# Binder notes: the FHA domain-containing protein from Thermocladium

Target, FHA domain-containing protein: MSSGETIDAKNLRDETRRAEEKGGKIVITFVEIPLDSIKSTKVEIDPDIMEEITIGRAPDNMVVVPDMTVSRHHAVLSIGERGEMILKDLSSKNGTYMMINGAFSKIEKQEVYDGALIKLGLYTIIKINRQPRATPP

Starting binder: EKKLKKEIIKQFKAFLKEARTLSSNYKLRFQQSNEIMSKISEIFKKPKITEEDVEYIKQEIEKYLKELKNQ

A model of the two together, with the target as the first chain:
Amino acid sequence: MSSGETIDAKNLRDETRRAEEKGGKIVITFVEIPLDSIKSTKVEIDPDIMEEITIGRAPDNMVVVPDMTVSRHHAVLSIGERGEMILKDLSSKNGTYMMINGAFSKIEKQEVYDGALIKLGLYTIIKINRQPRATPP
Amino acid sequence: EKKLKKEIIKQFKAFLKEARTLSSNYKLRFQQSNEIMSKISEIFKKPKITEEDVEYIKQEIEKYLKELKNQ
């Protein structure tokens, strides 16, 4: 009566799931934004190429947000050592908010879950995902 | 290897900076950024990165910048 094999199998599944969740690129989708022409547009970032993903209205941001209520240098998304996404507000004028339990809650520095909805300023809503591994043919 | 990766990343950052001066077409710039990022990601997966890889990225960036100028 060894339960060690059951524990080992569970640990292997957990490691495999974590590896799959960590793989791939970060995908930022414009869910809502005043400039309608970029609604649903995706920005794809490989964290191995870009360590910090700057977000803001200024044209020198990695993710340029054409919304006048968004600060020029509004927020930054970074990747922790375990692949966790961390979003930090850069003392923006109108704030950065994350959807938590059905409501946008103001954040200063927050780990971002896969699929999180983020409001930047008054109007822009982005969705932040990890891109899944390539689908089998 | 590390030196060549840094050069490729430098060229990508230079693309982002130059693209903003050439066009306000955010959708096209995002699409181009996604394509360049994908090409760089594929290069970084190779067991050996070469000077030809650096030149390839440079040429692709020049093509994308030309597209922005023709807006």
């Amino acid at each position: 009566m060894s339960s060690g094999e059951t524990i080992d199998a569970k640990n292997l599944r957990d490691e495999t799931r974590r590896a799959e969740e960590k793989g791939g690129k970060i995908v930022i989708t414009f869910v809502e934004i005043p400039l309608d022409s970029i609604k649903s547009t995706k920005v794809e970032i490989d964290p191995d190429i870009m360590e910090e993903i700057t977000i803001g209205r200024a044209p020198d941001n990695m993710v340029v947000v054409p919304d006048m209520t968004v600060s020029r240098h509004h927020a930054v998304l970074s990747i922790g050592e375990r692949g966790e996404m961390i979003l930090k507000d850069l003392s923006s004028k109108n704030g950065t908010y994350m959807m938590i339990n059905g409501a946008f809650s103001k954040i200063e520095k927050q780990e971002v879950y896969d699929g999180a909805l983020i409001k930047l300023g008054l109007y822009t809503i982005i969705k932040i995902n990890r891109q899944p591994r390539a689908t089998p043919p | 290897e590390k030196k060549l990766k840094k050069e490729i990343i430098k060229q990508f950052k230079a693309f982002l900076k130059e693209a903003r001066t050439l066009s306000s077409n955010y959708k096209l710039r995002f699409q181009q950024s996604n394509e360049i990022m994908s090409k760089i990601s594929e290069i970084f997966k190779k067991p050996k990165i070469t000077e030809e890889d650096v030149e390839y990225i440079k040429q692709e960036i020049e093509k994308y910048l030309k597209e922005l100028k023709n807006q």

Every structure and effect described here is what a structure prediction model leads one to expect, not a measurement, and real binding may turn out differently.

## Helix 1 at Met62 and Met50, helix 2 at the 42–44 strand

The first candidate was built on the starting design, which served as the incumbent. It carried two edits: phenylalanine in place of Leu16 and tryptophan in place of Asn34. Leu16, on the binder's first helix, lay against the target's Met62. Asn34, on the second helix, hydrogen-bonded to the backbone of the target's Lys42 and Glu44 and also rested on Glu44.

With both edits applied, contact with the target was predicted to weaken greatly, and the incumbent stayed. The model settled on no placement it could trust, so the new contacts cannot be described. One likely factor is that tryptophan cannot replace the hydrogen bonding of asparagine's amide, though the Leu16 edit may share the blame.

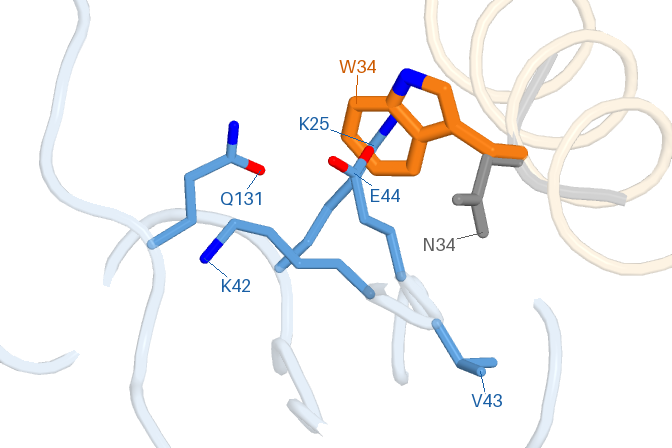
Tryptophan (orange) in place of Asn34 (gray), laid onto the earlier design's pose, with the target's Lys42, Val43 and Glu44 among the residues in blue. Each close-up shows one of several predicted models, with close polar atoms joined by dashes; the description keeps to bonds found in a majority of the models.

The next candidate put asparagine in place of Phe12 and arginine in place of Lys27. Phe12, on helix 1, sat against the target's Met50 and Met62. Lys27, on helix 2, made only light contact with the target's Ser37, Ile38 and Thr41.

The annotation for this pair was "probably a much worse binder", and neither edit was kept. Asn12 was left with a faint touch on Met50, and the neighboring Lys13 lost its own contact there. Arg27 gained a hydrogen bond to the backbone of Ser37. The likely reason is that a small polar side chain is a poor match for two greasy methionines, a loss the new hydrogen bond did not offset.

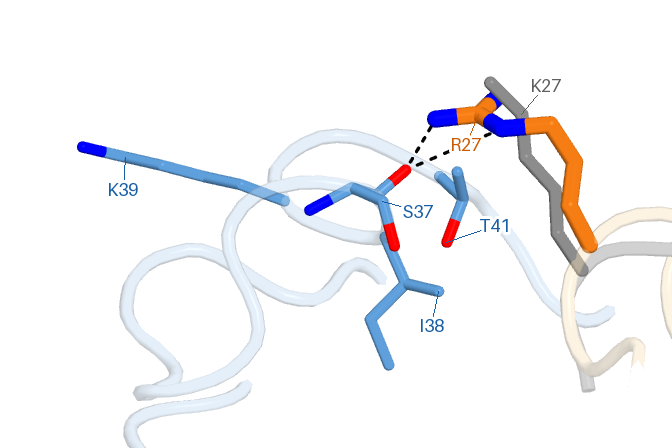
Arginine in place of Lys27, with the old binder laid onto the new pose, beside the target's Ser37, Ile38, Lys39 and Thr41.

## Helix 1 at Pro59

Here tyrosine took the place of Arg20, and glutamate the place of Thr21. Arg20, on helix 1, lay against the target's Pro59 and Asp60. Thr21 had no steady contact with the target.

Introduced into the binder, the two edits gave a predicted affinity that was improved, and the candidate became the new incumbent, carrying Tyr20 and Glu21 forward. Tyr20 kept to Pro59 but let go of Asp60, while Glu21 still touched nothing steadily. An aromatic ring does suit a proline surface, but the contacts show no clear gain, and the two edits were not separated.

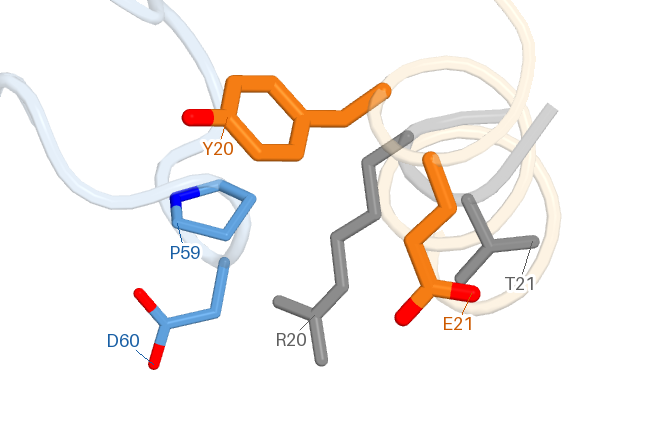
Tyrosine in place of Arg20 and glutamate in place of Thr21, near the target's Pro59 and Asp60.

## Helix 1 at Ile49, helix 2 at the Ser37–Thr41 edge

Two edits followed on that incumbent: tryptophan in place of Ile9 and methionine in place of Lys27. Ile9, on helix 1, packed against the target's Ile49. Lys27 still only grazed Ser37, Ile38 and Thr41.

One would expect this variant, compared with the incumbent, to bind the target far more weakly, so it was dropped. No reliable placement emerged, leaving no contacts to compare. Tryptophan is much bulkier than isoleucine and may not fit beside Ile49, but that is a guess, and the Lys27 edit cannot be cleared.

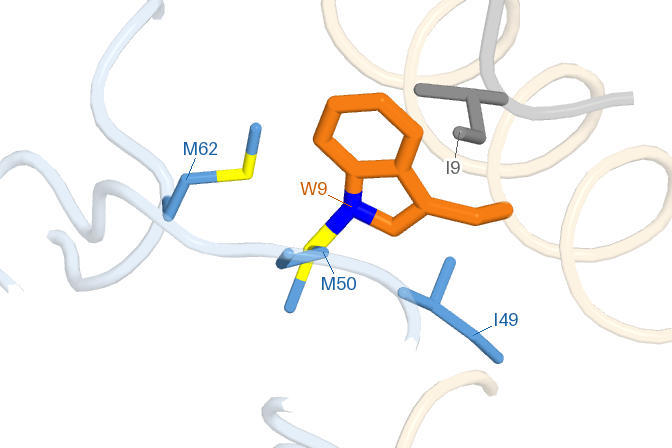
Tryptophan in place of Ile9, near the target's Ile49, Met50 and Met62.

A gentler change at the same position came next: leucine in place of Ile9, together with arginine in place of Lys27. The starting contacts were as before, with Ile9 on the target's Ile49 and Lys27 lightly touching the edge formed by Ser37, Ile38 and Thr41.

Predicted affinity for this variant went down, and the incumbent held. Leu9 remained against Ile49, and Arg27 hydrogen-bonded to the backbone of the target's Ser37 and Lys39. On paper little was lost, so the contacts do not explain the result. It may be that leucine's different shape fits slightly less well.

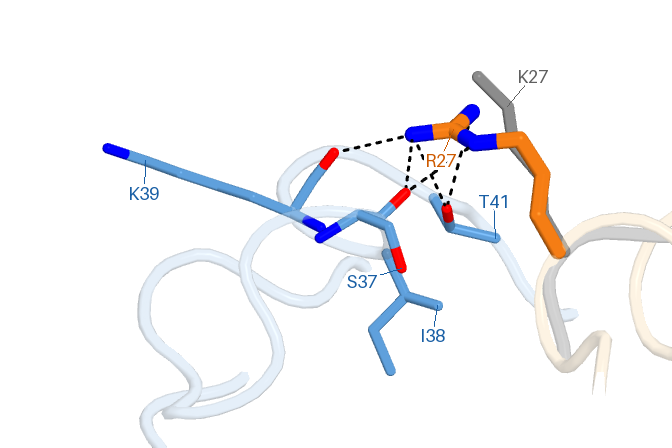
Arginine in place of Lys27, beside the target's Ser37, Ile38, Lys39 and Thr41.

## The middle of helix 2, from Leu35 to Val43 and out to Pro137

This candidate carried histidine in place of Tyr26 and isoleucine in place of Phe30. Tyr26 lay across the target's Leu35, Val64 and Pro66. Phe30 sat against Phe30, Thr41 and Val43 of the target.

With these edits, contact with the target was predicted to persist about unchanged, and the incumbent was retained. His26 kept Leu35 and picked up Ile38, and Ile30 rested on Ile38 and Val43. The binder's Tyr20 reached Val64 and its Lys27 settled on Thr41. These new contacts may have balanced those given up.

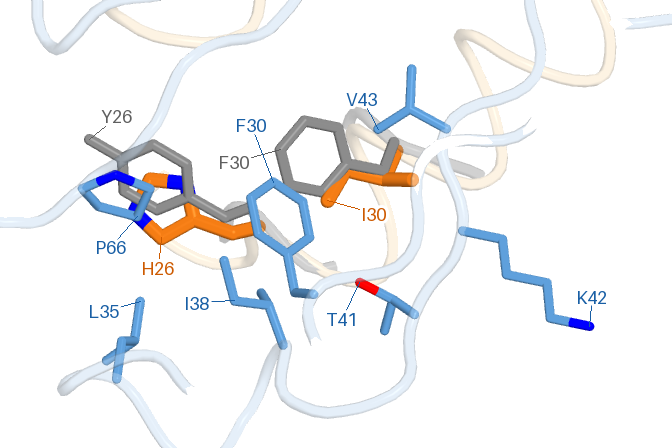
Isoleucine in place of Phe30 and histidine in place of Tyr26, among target residues including Leu35, Ile38, Val43 and Pro66.

Next came phenylalanine in place of Lys27 and tyrosine in place of Phe30. In the incumbent, Lys27 made its usual light contact, and the binder's Phe30 was still against the target's Phe30, Thr41 and Val43.

Annotated from the prediction, this pair was probably a worse binder, and it was set aside. Tyr30 kept all of the old contacts and added a hydrogen bond to the backbone of the target's Val64. Phe27 only brushed Ile38 and Thr41. The binder's Lys45 also moved away from the like-charged Arg133 of the target. None of this accounts for the drop.

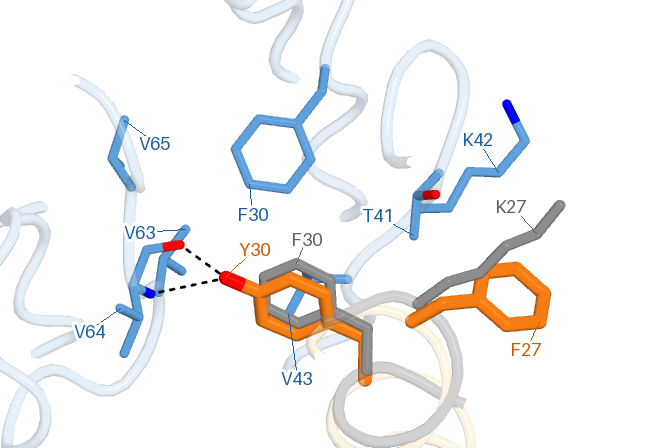
Tyrosine in place of Phe30 and phenylalanine in place of Lys27, near the target's Phe30, Thr41, Val43 and Val64.

Isoleucine in place of Phe30 then returned, this time with tyrosine in place of Ser38. Phe30 had the same contacts as before. Ser38, further along helix 2, did no more than skim the target's Lys25.

Introduced together, these edits gave a predicted affinity that was improved. The candidate became the incumbent, and Ile30 and Tyr38 were carried forward with Tyr20 and Glu21. Ile30 now rested on Val43 alone, while Tyr38 lay against the target's Thr135 and Pro137. Lys45 was also no longer crowded by Arg133. The gain may come from the tyrosine ring meeting a proline, but no variant tested that edit alone.

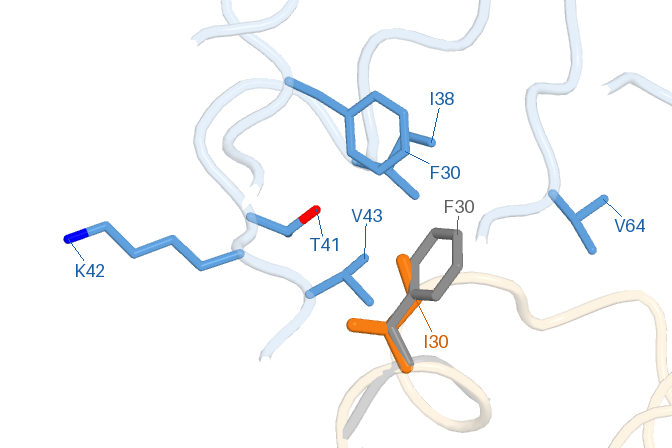
Isoleucine in place of Phe30, near the target's Phe30, Ile38, Thr41 and Val43.

## Met62 and Asp46, then Pro59 and Arg133

On the new incumbent, histidine replaced Leu16 and isoleucine replaced Ser41. Leu16 lay against the target's Met62. Ser41, on helix 2, held a hydrogen bond to the target's Asp46.

One would expect this variant, compared with the incumbent, to bind the target more weakly, and it was not kept. His16 stayed on Met62. Ile41 packed against Asp46 and Ile49 without the hydrogen bond, and the binder's Ile30 gained contact with the target's Phe30. A likely cause is that isoleucine leaves the charged Asp46 without a polar partner, though the histidine may also have cost something.

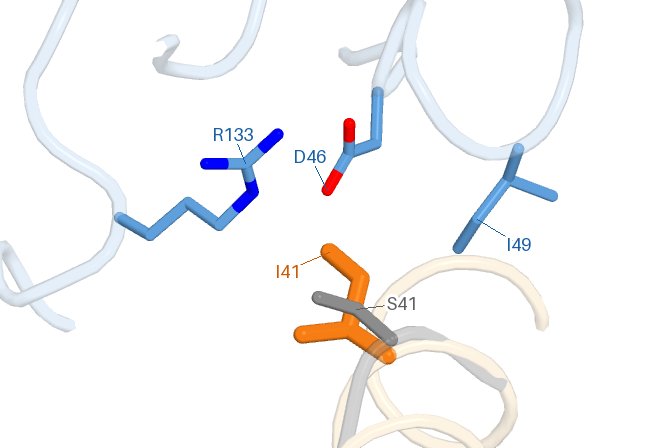
Isoleucine in place of Ser41, near the target's Asp46, Ile49 and Arg133.

The following pair was tryptophan in place of Lys17 and glutamate in place of Lys45. Lys17, on helix 1, only brushed the target's Pro59, and Lys45, near the end of helix 2, just touched the target's Arg133.

Predicted affinity for this variant stayed about the same, so the incumbent remained in place. Trp17 packed on Pro59 and Asp60, a fuller contact than lysine had made. Glu45 touched Arg133 as lightly as before, despite its opposite charge. Both sites may lie at the margin of the interface, where changes count for little.

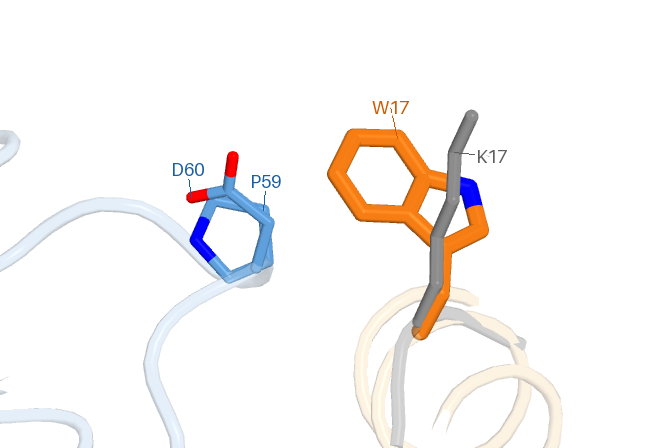
Tryptophan in place of Lys17, near the target's Pro59 and Asp60.

## Helix 2 at Ile45, Ile49 and Met62, with both ends of the interface

This candidate had tryptophan in place of Tyr26 and glutamate in place of Met37. Tyr26 lay against the target's Leu35, Val64 and Pro66. Met37 nestled among the target's Ile45, Asp46, Ile49 and Met62.

With the two edits applied, contact with the target was predicted to weaken severely, and the incumbent stayed. There was no dependable placement from which to read contacts. A negative charge among greasy residues, with Asp46 close by, is a plausible cause, but the tryptophan edit was not tested apart.

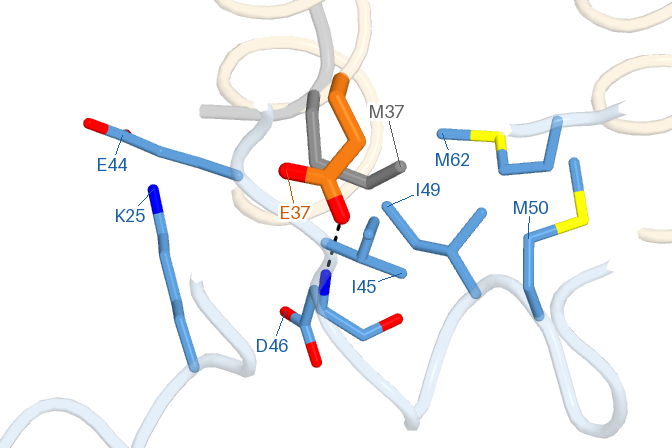
Glutamate in place of Met37, among target residues including Ile45, Asp46, Ile49 and Met62.

Arginine then went back in place of Tyr20, with alanine in place of Tyr38. Tyr20 rested on the target's Pro59, and Tyr38 on Thr135 and Pro137.

The annotation read "probably a neutral change", and neither edit was adopted. Arg20 covered Pro59 and Asp60, while Ala38 reached nothing steadily. The binder's Tyr26 gained a hydrogen bond to the backbone of Val64 but left Leu35. Arginine's contact with Asp60, of opposite charge, may have helped make up for the lost tyrosine contacts.

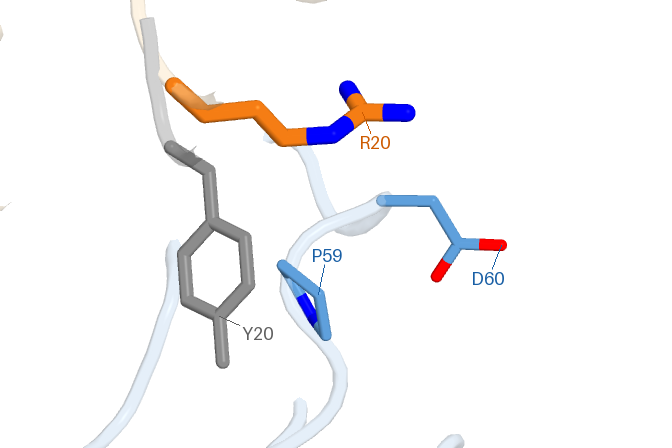
Arginine in place of Tyr20, near the target's Pro59 and Asp60.

Position 37 was changed again, with lysine in place of Met37 and methionine in place of Ile9. Met37 had the same four target neighbors as before, and Ile9 was still against Ile49.

Introduced into the binder, this pair gave a predicted affinity that was badly compromised, and the incumbent held. Lys37 hydrogen-bonded to the backbone of Glu44 and kept Ile49, but lost Ile45, Asp46 and Met62. Met9 barely met Ile49 and Met50, Lys13 came off Met50, and Lys45 drew close to the like-charged Arg133. A charged side chain probably fits poorly in this greasy setting, with the weaker contact at position 9 adding to the loss.

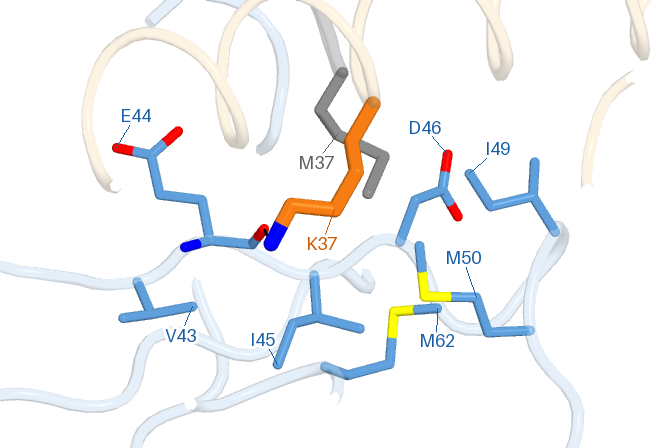
Lysine in place of Met37, among target residues including Glu44, Ile45, Asp46, Ile49 and Met62.

## Helix 1 from Ile49 to Met62, helix 2 from Thr41 to Arg133

Lysine in place of Phe12 was paired with tyrosine in place of Lys27. Phe12 sat against the target's Met50 and Met62, and Lys27 now packed on Thr41.

One would expect this variant, compared with the incumbent, to bind the target much more weakly, and it was rejected. The model again gave no trustworthy placement. Losing a large aromatic side chain from between two methionines is the likelier cause, though the Lys27 edit cannot be ruled out.

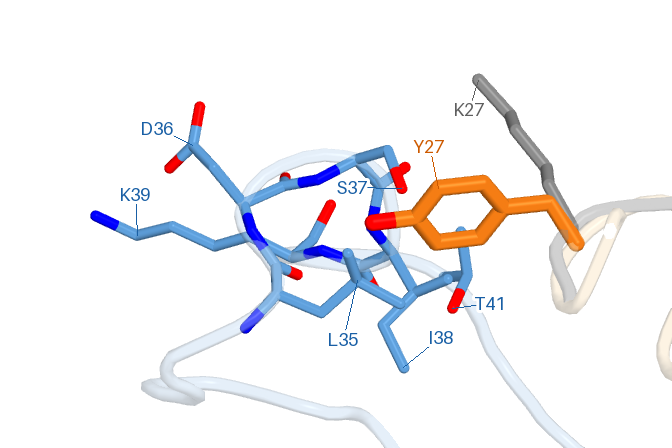
Tyrosine in place of Lys27, laid onto the earlier design's pose, near the target's Ser37, Ile38 and Thr41.

Leucine in place of Ile9 came back, now with isoleucine in place of Tyr38. Ile9 packed on the target's Ile49, and Tyr38 on Thr135 and Pro137.

Predicted affinity for this variant went down sharply, leaving the incumbent as it was. Leu9 had only slight contact with Ile49 and Met50, Ile38 had no steady contact, and the binder's Tyr26 came away from Val64. Isoleucine, lacking an aromatic ring, did not replace tyrosine's contacts, but the weakened hold at position 9 may matter as much.

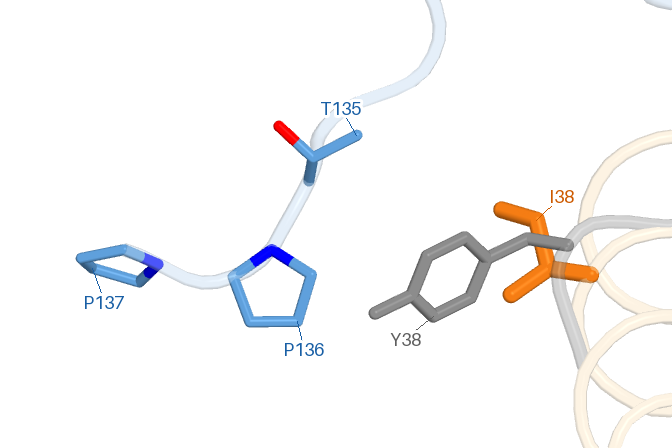
Isoleucine in place of Tyr38, near the target's Thr135, Pro136 and Pro137.

Another candidate trimmed two side chains, with valine in place of Leu16 and alanine in place of Ile30. Leu16 lay on the target's Met62, and Ile30 on Val43.

With both edits applied, contact with the target was predicted to weaken greatly, and the incumbent stayed. Val16 still met Met62, but Ala30 only skimmed Thr41, Lys42 and Val43. The binder's Tyr26 shifted from Leu35 and Val64 to Phe30 and Thr41, and its Lys17 settled on Pro59. Alanine is probably too small to fill the space beside Val43.

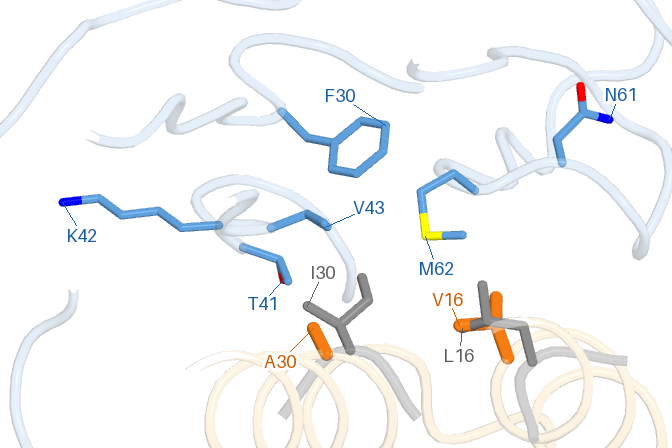
Alanine in place of Ile30 and valine in place of Leu16, near the target's Thr41, Val43 and Met62.

Leucine then replaced Phe44, and tyrosine replaced Lys45. Phe44, near the end of helix 2, packed on the target's Ile49, and Lys45 lightly touched Arg133.

Annotated from the prediction, this was probably a much worse binder, and the incumbent was kept. Leu44 remained on Ile49. Tyr45 hydrogen-bonded to the target's Asp48 and lay on Arg133, while Tyr38 lost Pro137. Leucine's lack of an aromatic ring may matter, but the contacts do not explain so large a drop.

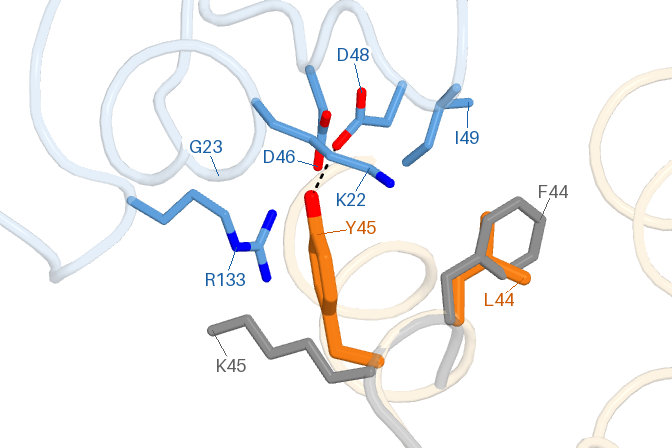
Tyrosine in place of Lys45 and leucine in place of Phe44, near the target's Asp48, Ile49 and Arg133.

## The final design

The best design overall was the incumbent carrying Tyr20, Glu21, Ile30 and Tyr38, predicted to bind better than the starting binder.

Final binder: EKKLKKEIIKQFKAFLKEAYELSSNYKLRIQQSNEIMYKISEIFKKPKITEEDVEYIKQEIEKYLKELKNQ

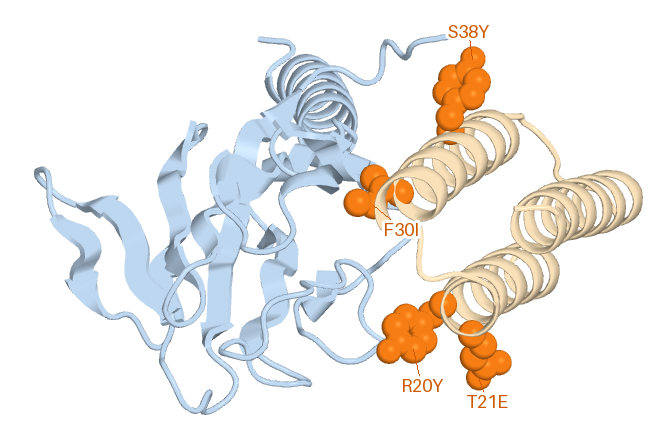
The whole final complex, with the target in pale blue, the binder in pale orange, and the side chains that differ from the start as orange spheres.

## What this target wants from a binder

The predictions favor a greasy core. On helix 1, that means isoleucine at position 9 against the target's Ile49, and phenylalanine at position 12 against Met50 and Met62. Every candidate that changed either one fared worse, though always alongside a second edit. On helix 2, methionine at position 37 suits Ile45, Ile49 and Met62, and the predictions advise against a charge of either sign there.

Position 30 needs enough bulk to meet Val43. Isoleucine appeared in both a neutral and an improved candidate, while alanine came with a large loss. Phenylalanine at position 44 and leucine at position 16 are also best left alone, with less certainty about why.

Polar side chains matter at two places on helix 2: Asn34, which hydrogen-bonds to the backbone of Lys42 and Glu44, and Ser41, which does so with Asp46. Replacing either with a greasy residue accompanied a loss.

The edges look more forgiving. Tyrosine at positions 20 and 38 arrived with gains and sits well on prolines, yet replacing both together changed little. Position 17 also tolerated a change. At position 27, extra hydrogen bonds never came with a better prediction, a reminder that an added contact at the rim may not make up for a disturbed core.